The target, a YcgJ family protein from Serratia: MSTRQWISRAGWRRGCLFFCVALGVTGAAAAANETALFFPDETPHVVCDATAGFCADAQGISFGLTALYLGAPAQDALLSRLAQAPMGALKRFTLSNGALCDSRLSACFTDASAQQRDVTLTRRLFGE

The starting nanobody, numbered sequentially along the chain: QVQLQESGGGLVQAGGSLRLSCAASGNISRFSFMGWYRQAPGKERELVASITSSGTTKYADSVKGRFTISRDNAKNTVYLQMNSLKPEDTAVYYCAAERRYDIDDELTDPSAGFYWGQGTQVTVSS

Predicted starting complex, target first:
């Protein structure tokens, strides 16, 4: 039997609950990061980040999607921040979990160094 | 420059119907998102209904089942059919639209890409 099944059932979930200081970066940070981001069920390939204050799709940050899923006050704040920004600021963006996405590359990366691709986020946003 | 022109507002009795229209003008590429917002006196502006270029619609809970948003892409016009109107629907209704830029459009109007109409009053008497 593969180690996949053993790892996913026995040690991961129960062990992290009481002693997550050593695994706190993985367990607690991952849970907090998942809570900060959501993917609307009705609109595929959209990510929303309530902490960063925007929603984005494959073409970048969207003021309309931000209003739709985060509300008009979030859209107003976003417009104030980006009203004079170049279009590139809408196409390359950082999420509150530290990930960097770039619509021109059709890719997301685990952090701003862009050295490691985030395969899951890239697939969710760009359909790869 | 995109300009949005609302029409169809007015005074109507409770239980009545109105159809709002929002037409875009200027040098327009395809809109990716269009929405109707409303603001009653003393209240924050709220998104009432929206439609995306793919046809996905969303409604505020307070209007679900009574209001229908639709889009005529050939005319760059969005409609809001408002049925079974209540006094609580009294507000100024604003059309808004987002134009997503292609790489070629970046040099024409690189900021915002989000446009508002002037608003049209809807008044529902009891």
């Amino acid at each position: 039997m593969s180690t996949r099944q053993w790892i996913s059932r026995a040690g991961w979930r129960r062990g992290c609950l009481f002693f997550c200081v050593a695994l706190g970066v993985t367990g607690a940070a991952a849970a907090a990061n998942e809570t900060a981001l959501f993917f609307p069920d009705e609109t595929p390939h959209v990510v929303c980040d309530a902490t960063a204050g925007f929603c984005a799709d494959a073409q970048g940050i969207s003021f309309g999607l931000t209003a739709l899923y985060l509300g008009a006050p979030a859209q107003d704040a976003l417009l104030s921040r980006l009203a004079q920004a170049p279009m590139g600021a809408l196409k390359r963006f950082t999420l509150s979990n530290g990930a960097l996405c770039d619509s021109r590359l059709s890719a997301c990366f685990t952090d701003a160094s862009a050295q490691q691709r985030d395969v899951t986020l890239t697939r969710r946003l760009f359909g790869e | 420059q995109v300009q949005l022109q609302e029409s169809g507002g007015g005074l109507v009795q409770a239980g009545g119907s109105l159809r709002l229209s929002c037409a875009a003008s200027g040098n327009i590429s395809r809109f990716s998102f269009m929405g109707w917002y409303r603001q009653a006196p003393g209240k924050e502006r709220e998104l009432v209904a929206s439609i995306t270029s793919s046809g996905t619609t969303k409604y505020a809970d307070s209007v679900k089942g009574r209001f229908t948003i639709s889009r005529d892409n050939a005319k760059n016009t969005v409609y809001l059919q408002m049925n079974s109107l209540k006094p609580e629907d009294t507000a100024v209704y604003y059309c808004a639209a987002e134009r997503r830029y292609d790489i070629d459009d970046e040099l024409t109007d690189p900021s915002a890409g989000f446009y508002w109409g002037q608003g049209t009053q809807v008044t529902v008497s009891s």

Nothing here is measured experimentally; all structures and binding effects are computational predictions.

Problem: How does mutating the binder's arginine 100 to tyrosine, in CDR3, look for binding?

Solution: Unremarkable, with predicted binding about unchanged, so the starting design remains the parent sequence. Arg100 forms a salt bridge with target Asp57 and hydrogen bonds to the loop backbone at Gln59, Gly60 and Ile61. Tyrosine keeps only the packing against Gln59, so the contacts do not explain the tie.

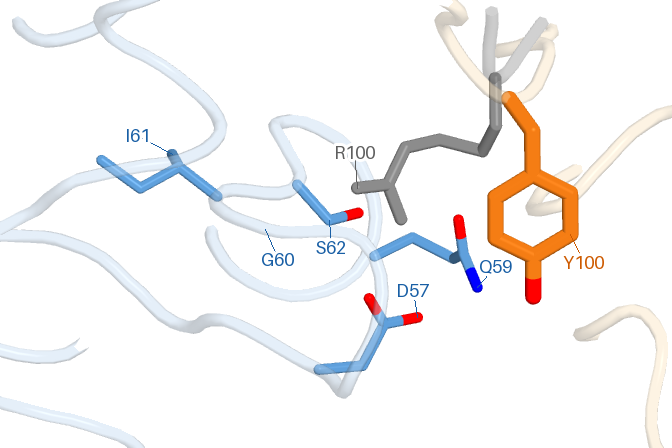
Arginine 100 (gray, old) to tyrosine (orange, new), with target Asp57 and Gln59 through Ser62 in blue. Dashes in these pictures mark polar contacts in a single prediction; the discussion ignores those that don't recur across predictions.

Problem: Can a variant with serine 50 to arginine, in CDR2, and arginine 100 to lysine out-bind the parent sequence?

Solution: No, it is predicted to fall far short. The model cannot place it reliably. Ser50 only grazes target Leu68, where arginine might crowd, while lysine offers the target loop fewer hydrogen bond donors than Arg100. Either mutation could be responsible.

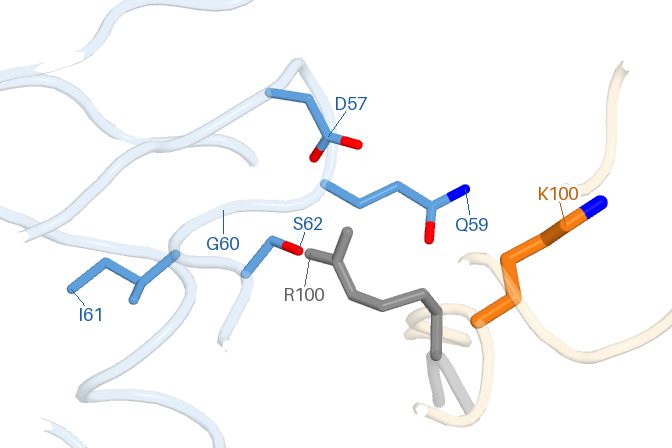
Arginine 100 to lysine, overlaid on the parent's pose near target Asp57 and Gln59.

Problem: In the computational model, does glutamate 98 to tyrosine, in CDR3, tighten or loosen the complex?

Solution: It loosens the complex greatly, leaving no dependable pose. Glu98 hydrogen bonds to target Ser62 and the backbone of Phe63 and Gly64, where a helix begins. A carboxylate suits the exposed amides there, and a bulky phenol probably cannot substitute.

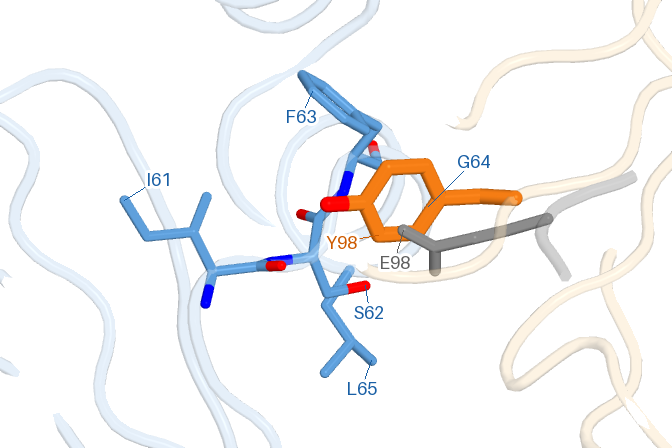
Glutamate 98 to tyrosine, overlaid on the parent's pose near target Ser62 through Gly64.

Problem: How do lysine 58 to asparagine, in CDR2, and glutamate 98 to histidine look for binding?

Solution: Very poor; predicted binding deteriorates sharply, and the pose is uncertain. Lys58 pairs with target Glu42 and rests against Leu68. Its charge and the Glu98 carboxylate disappear together, so their effects cannot be separated here.

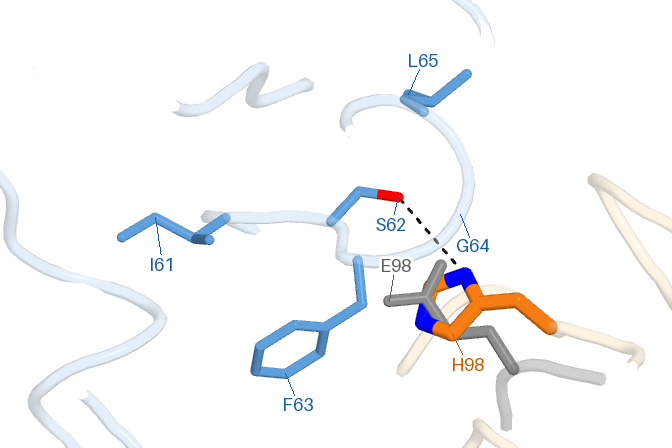
Glutamate 98 to histidine, with target Ile61 through Leu65.

Problem: Can the glutamate 106 to aspartate variant, in CDR3, out-bind the parent sequence?

Solution: Yes, the model predicts it can, and it becomes the parent sequence. Glu106 lies against target Met87 and forms a salt bridge with Arg104. The shorter aspartate keeps the charge but only brushes Met87, which leaves the gain unexplained.

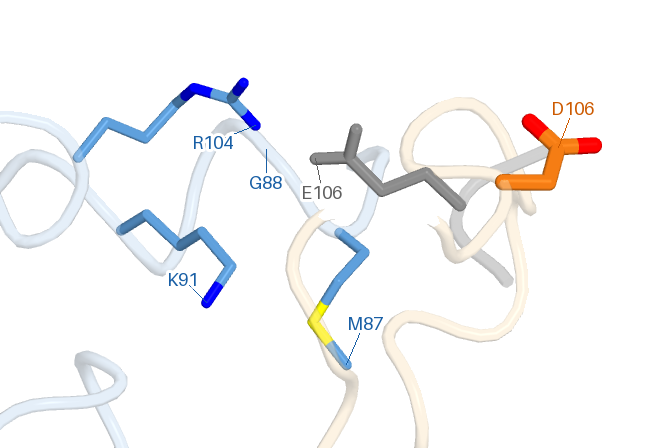
Glutamate 106 to aspartate, with target Met87 and Arg104.

Problem: Do arginine 100 to threonine and aspartate 106 to isoleucine tighten or loosen the modelled complex?

Solution: They loosen it severely, and no reliable pose emerges. Threonine cannot reproduce Arg100's salt bridge to target Asp57, while isoleucine removes a charge beside target Met87. Neither mutation is tested alone.

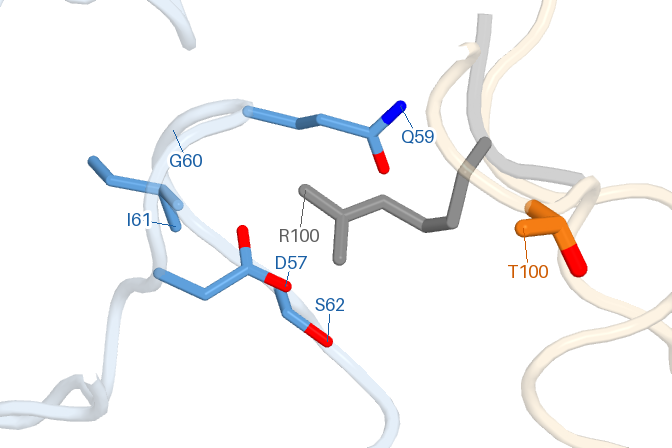
Arginine 100 to threonine, overlaid on the parent's pose near target Asp57 and Gly60.

Problem: How does glutamate 98 to leucine look for binding?

Solution: Very poor; predicted binding drops steeply, with the binder's placement unresolved. Leucine is close to glutamate in size, but its side chain accepts no hydrogen bonds. This suggests that target Ser62 and the neighboring backbone need a polar partner.

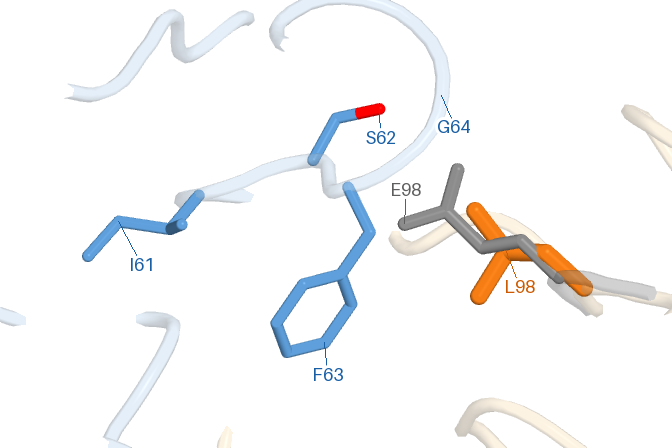
Glutamate 98 to leucine, overlaid on the parent's pose near target Ser62 and Phe63.

Problem: Can a variant with arginine 100 to tyrosine and threonine 108 to tryptophan, both in CDR3, out-bind the parent sequence?

Solution: No, it falls far short in the prediction and lacks a trustworthy pose. The salt bridge to target Asp57 is no longer possible, and a large ring replaces Thr108, which has no consistent target contact. The cost could come from either change or both.

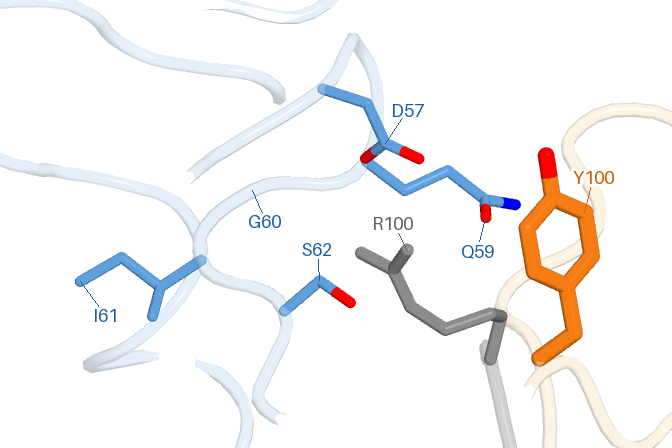
Arginine 100 to tyrosine, overlaid on the parent's pose near target Asp57 and Gln59.

Problem: In the model, does lysine 58 to arginine tighten or loosen the complex?

Solution: It loosens the complex. In this parent, Lys58 rests against target Leu68. Arginine keeps that contact and adds a salt bridge to target Glu42, so the contacts do not account for the loss. An extra charge pair is no guarantee of improvement.

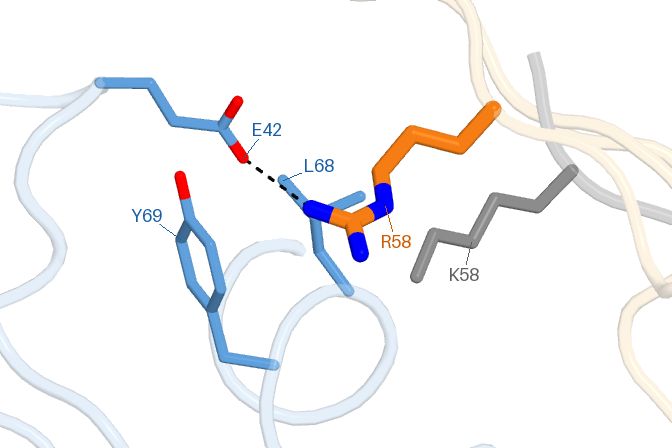
Lysine 58 to arginine, with target Glu42, Leu68 and Tyr69.

Problem: How do aspartate 109 to proline and phenylalanine 114 to leucine, both in CDR3, look for binding?

Solution: Very poor; computed binding deteriorates greatly, without a settled pose. Phe114 sits against hydrophobic target Phe63 and Leu79, while Asp109 skims target Ala85 through Met87. Leucine may cover the hydrophobic patch less well, or proline may distort the loop.

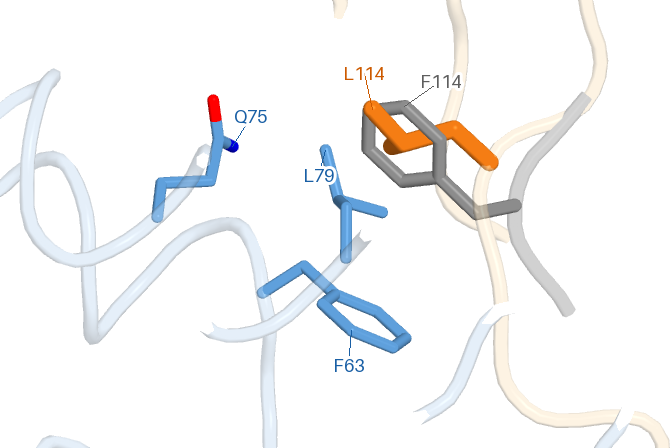
Phenylalanine 114 to leucine, overlaid on the parent's pose near target Phe63, Gln75 and Leu79.

Problem: Can the glutamate 98 to aspartate variant out-bind the parent sequence?

Solution: No, it is predicted to fall far short. Aspartate retains the hydrogen bonds to target Ser62, Phe63 and Gly64 but stops packing against Phe63. Binder Arg100 and Phe114 lose their packing against target Gln59 and Leu79, respectively, although binder Thr56 gains contact with target Glu42. Making the same bonds with a shorter side chain may strain the surrounding fit.

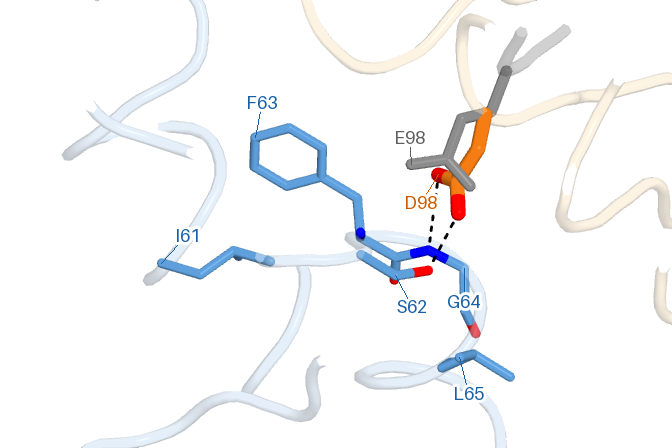
Glutamate 98 to aspartate, with target Ser62, Phe63 and Gly64.

Problem: Does glutamate 98 to isoleucine tighten or loosen the computed complex?

Solution: It loosens it drastically, and the binding geometry is uncertain. Branched and nonpolar, isoleucine presumably leaves target Ser62 and the amides of Phe63 and Gly64 without their acceptor.

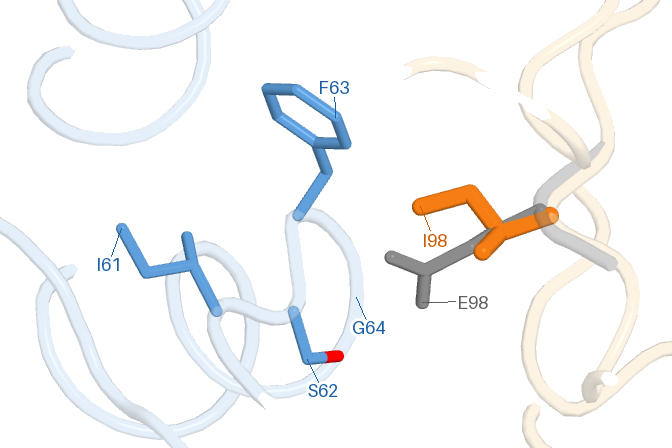
Glutamate 98 to isoleucine, overlaid on the parent's pose near target Ser62 through Gly64.

Problem: How does glutamate 98 to histidine look for binding on its own?

Solution: Very poor; predicted binding is far weaker even with binder Lys58 intact, and no pose is convincing. Histidine can hydrogen bond, but its mostly neutral ring probably cannot engage target Ser62 and both backbone amides as glutamate does.

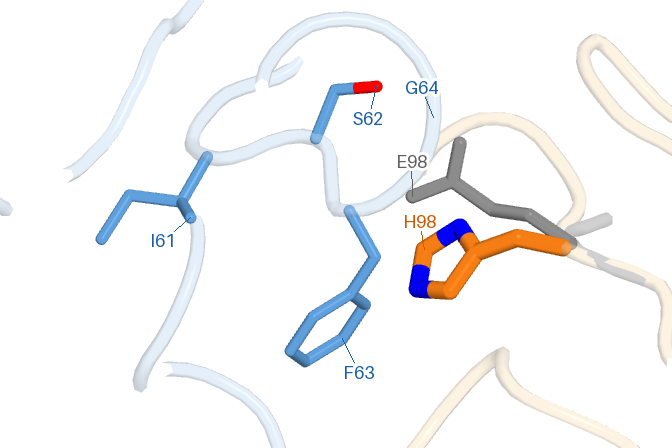
Glutamate 98 to histidine, overlaid on the parent's pose near target Ile61 through Gly64.

Problem: Can a variant with leucine 107 to valine and proline 110 to glutamate, both in CDR3, out-bind the parent sequence?

Solution: Yes, it is predicted to, and both mutations carry forward. Leu107 touches target Met87 and Lys91 and shares a backbone hydrogen bond with Met87, while Pro110 grazes target Ala83 through Ala85. Neither replacement contacts the target consistently, but binder Ile103 now meets target Ser103. The loop may settle more comfortably, though neither mutation can be credited alone.

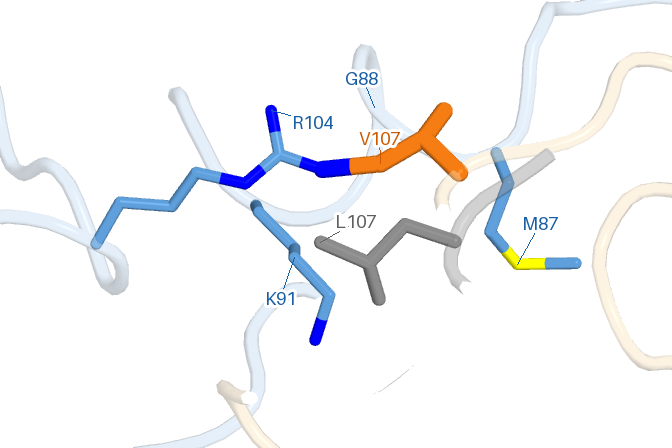
Leucine 107 to valine, with target Met87 and Lys91.

Problem: In the model, do isoleucine 103 to tryptophan and aspartate 109 to proline, both in CDR3, tighten or loosen the complex?

Solution: They loosen it greatly. Tryptophan loses isoleucine's contact with target Ser103, and proline merely brushes target Met87, where aspartate has no lasting contact. The binder shifts, and its Tyr101 loses a backbone hydrogen bond to target Lys91. Added bulk, added rigidity or both may disturb the loop.

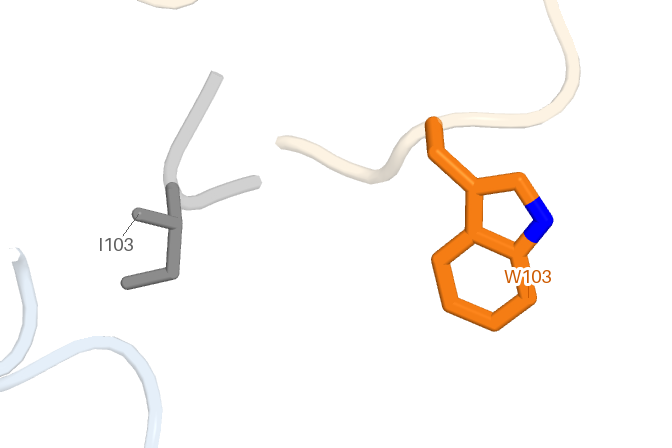
Isoleucine 103 to tryptophan, with the old binder overlaid on the new pose and no target residue close enough to draw.

Problem: How does arginine 100 to tyrosine look for binding in the current parent sequence?

Solution: Very poor; predicted binding deteriorates sharply. Tyrosine trades the salt bridge to target Asp57 and the bond to Gly60's backbone for hydrogen bonds to Asp57 and Ser62, plus more packing. The pose moves: binder Lys58 gains a salt bridge to target Glu42, but binder Leu47 and Phe114 part from target Ala72 and Leu79, among other changes. The same mutation ties in the first trial, so its effect apparently depends on the rest of CDR3.

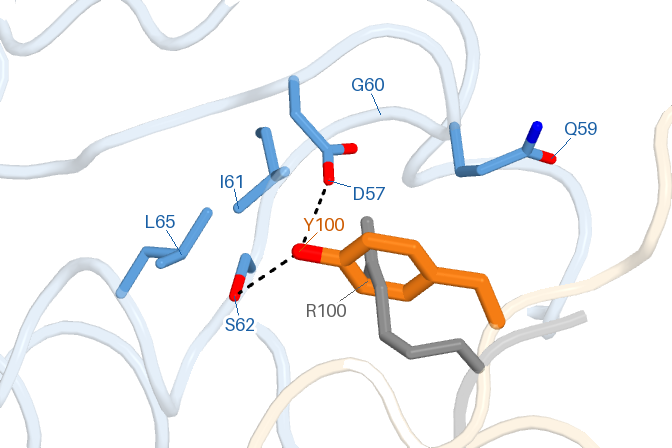
Arginine 100 to tyrosine, with target Asp57, Gln59 and Ser62.

Problem: Can the glycine 113 to glutamate variant, in CDR3, out-bind the parent sequence?

Solution: No, its predicted binding falls short. Glycine lightly touches target Met87, whereas glutamate finds no steady partner. Binder Glu110 gains a backbone hydrogen bond with Met87 and binder Phe114 reaches target Gln75, but binder Leu47 leaves target Ala72. These mixed changes give no clear explanation; glycine's flexibility may matter.

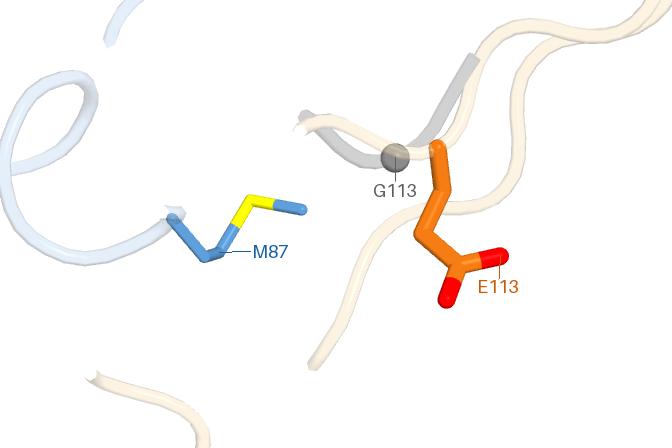
Glycine 113 to glutamate, with target Met87.

Problem: In the computational model, does threonine 52 to leucine, in CDR2, tighten or loosen the complex?

Solution: It tightens the complex, and the mutation is kept. Threonine grazes target Leu68, while leucine grazes target Thr43 and Leu65. The binder repositions, bringing its framework Tyr37 against target Ala67 and its Leu47 against Ala67 and Leu68. This hydrophobic packing may outweigh the loss of Leu47's contact with target Ala72 and of hydrogen bonds to target Leu68 and Lys91.

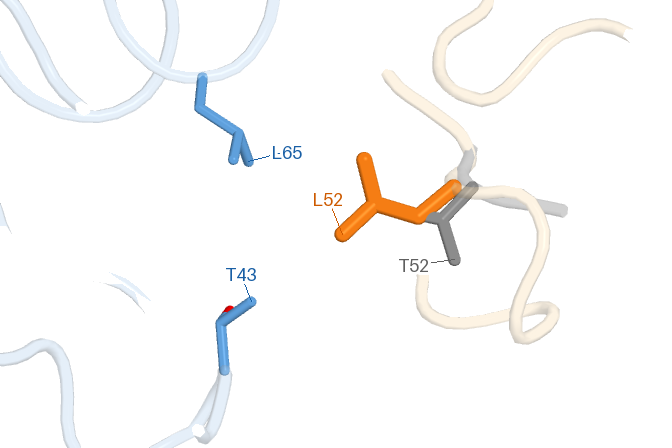
Threonine 52 to leucine, with the old binder overlaid on the new pose near target Thr43 and Leu65.

The best design combines threonine 52 to leucine, glutamate 106 to aspartate, leucine 107 to valine and proline 110 to glutamate. It is predicted to bind far better than the starting nanobody, with a confidently modelled interface.

Its sequence: QVQLQESGGGLVQAGGSLRLSCAASGNISRFSFMGWYRQAPGKERELVASILSSGTTKYADSVKGRFTISRDNAKNTVYLQMNSLKPEDTAVYYCAAERRYDIDDDVTDESAGFYWGQGTQVTVSS

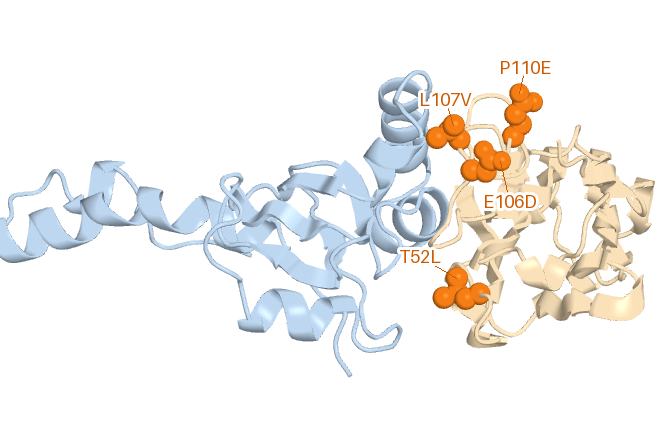
The final complex, with the target pale blue, the binder pale orange and the mutated side chains as orange spheres.

For this target, the predictions favor a polar center flanked by hydrophobic packing. Binder position 98 needs glutamate, apparently for both its carboxylate and its reach toward target Ser62, Phe63 and Gly64. Arginine is the dependable choice at 100, facing target Asp57 and the adjacent loop backbone.

Around these, the binder's aromatic and aliphatic Phe33, Tyr37, Leu47, Tyr101 and Phe114 cover the target's helices, while its Arg45, Lys58 and Asp105 pair with target Asp76, Glu42 and Lys91, respectively. Most of these roles rest on the modelled structure alone. The predictions also favor Leu52, Asp106, and Val107 together with Glu110, all of which make little direct contact.

They argue against replacing Glu98, even with aspartate, against arginine at 58 or glutamate at 113, and against the tested combinations that bring tryptophan or proline into CDR3.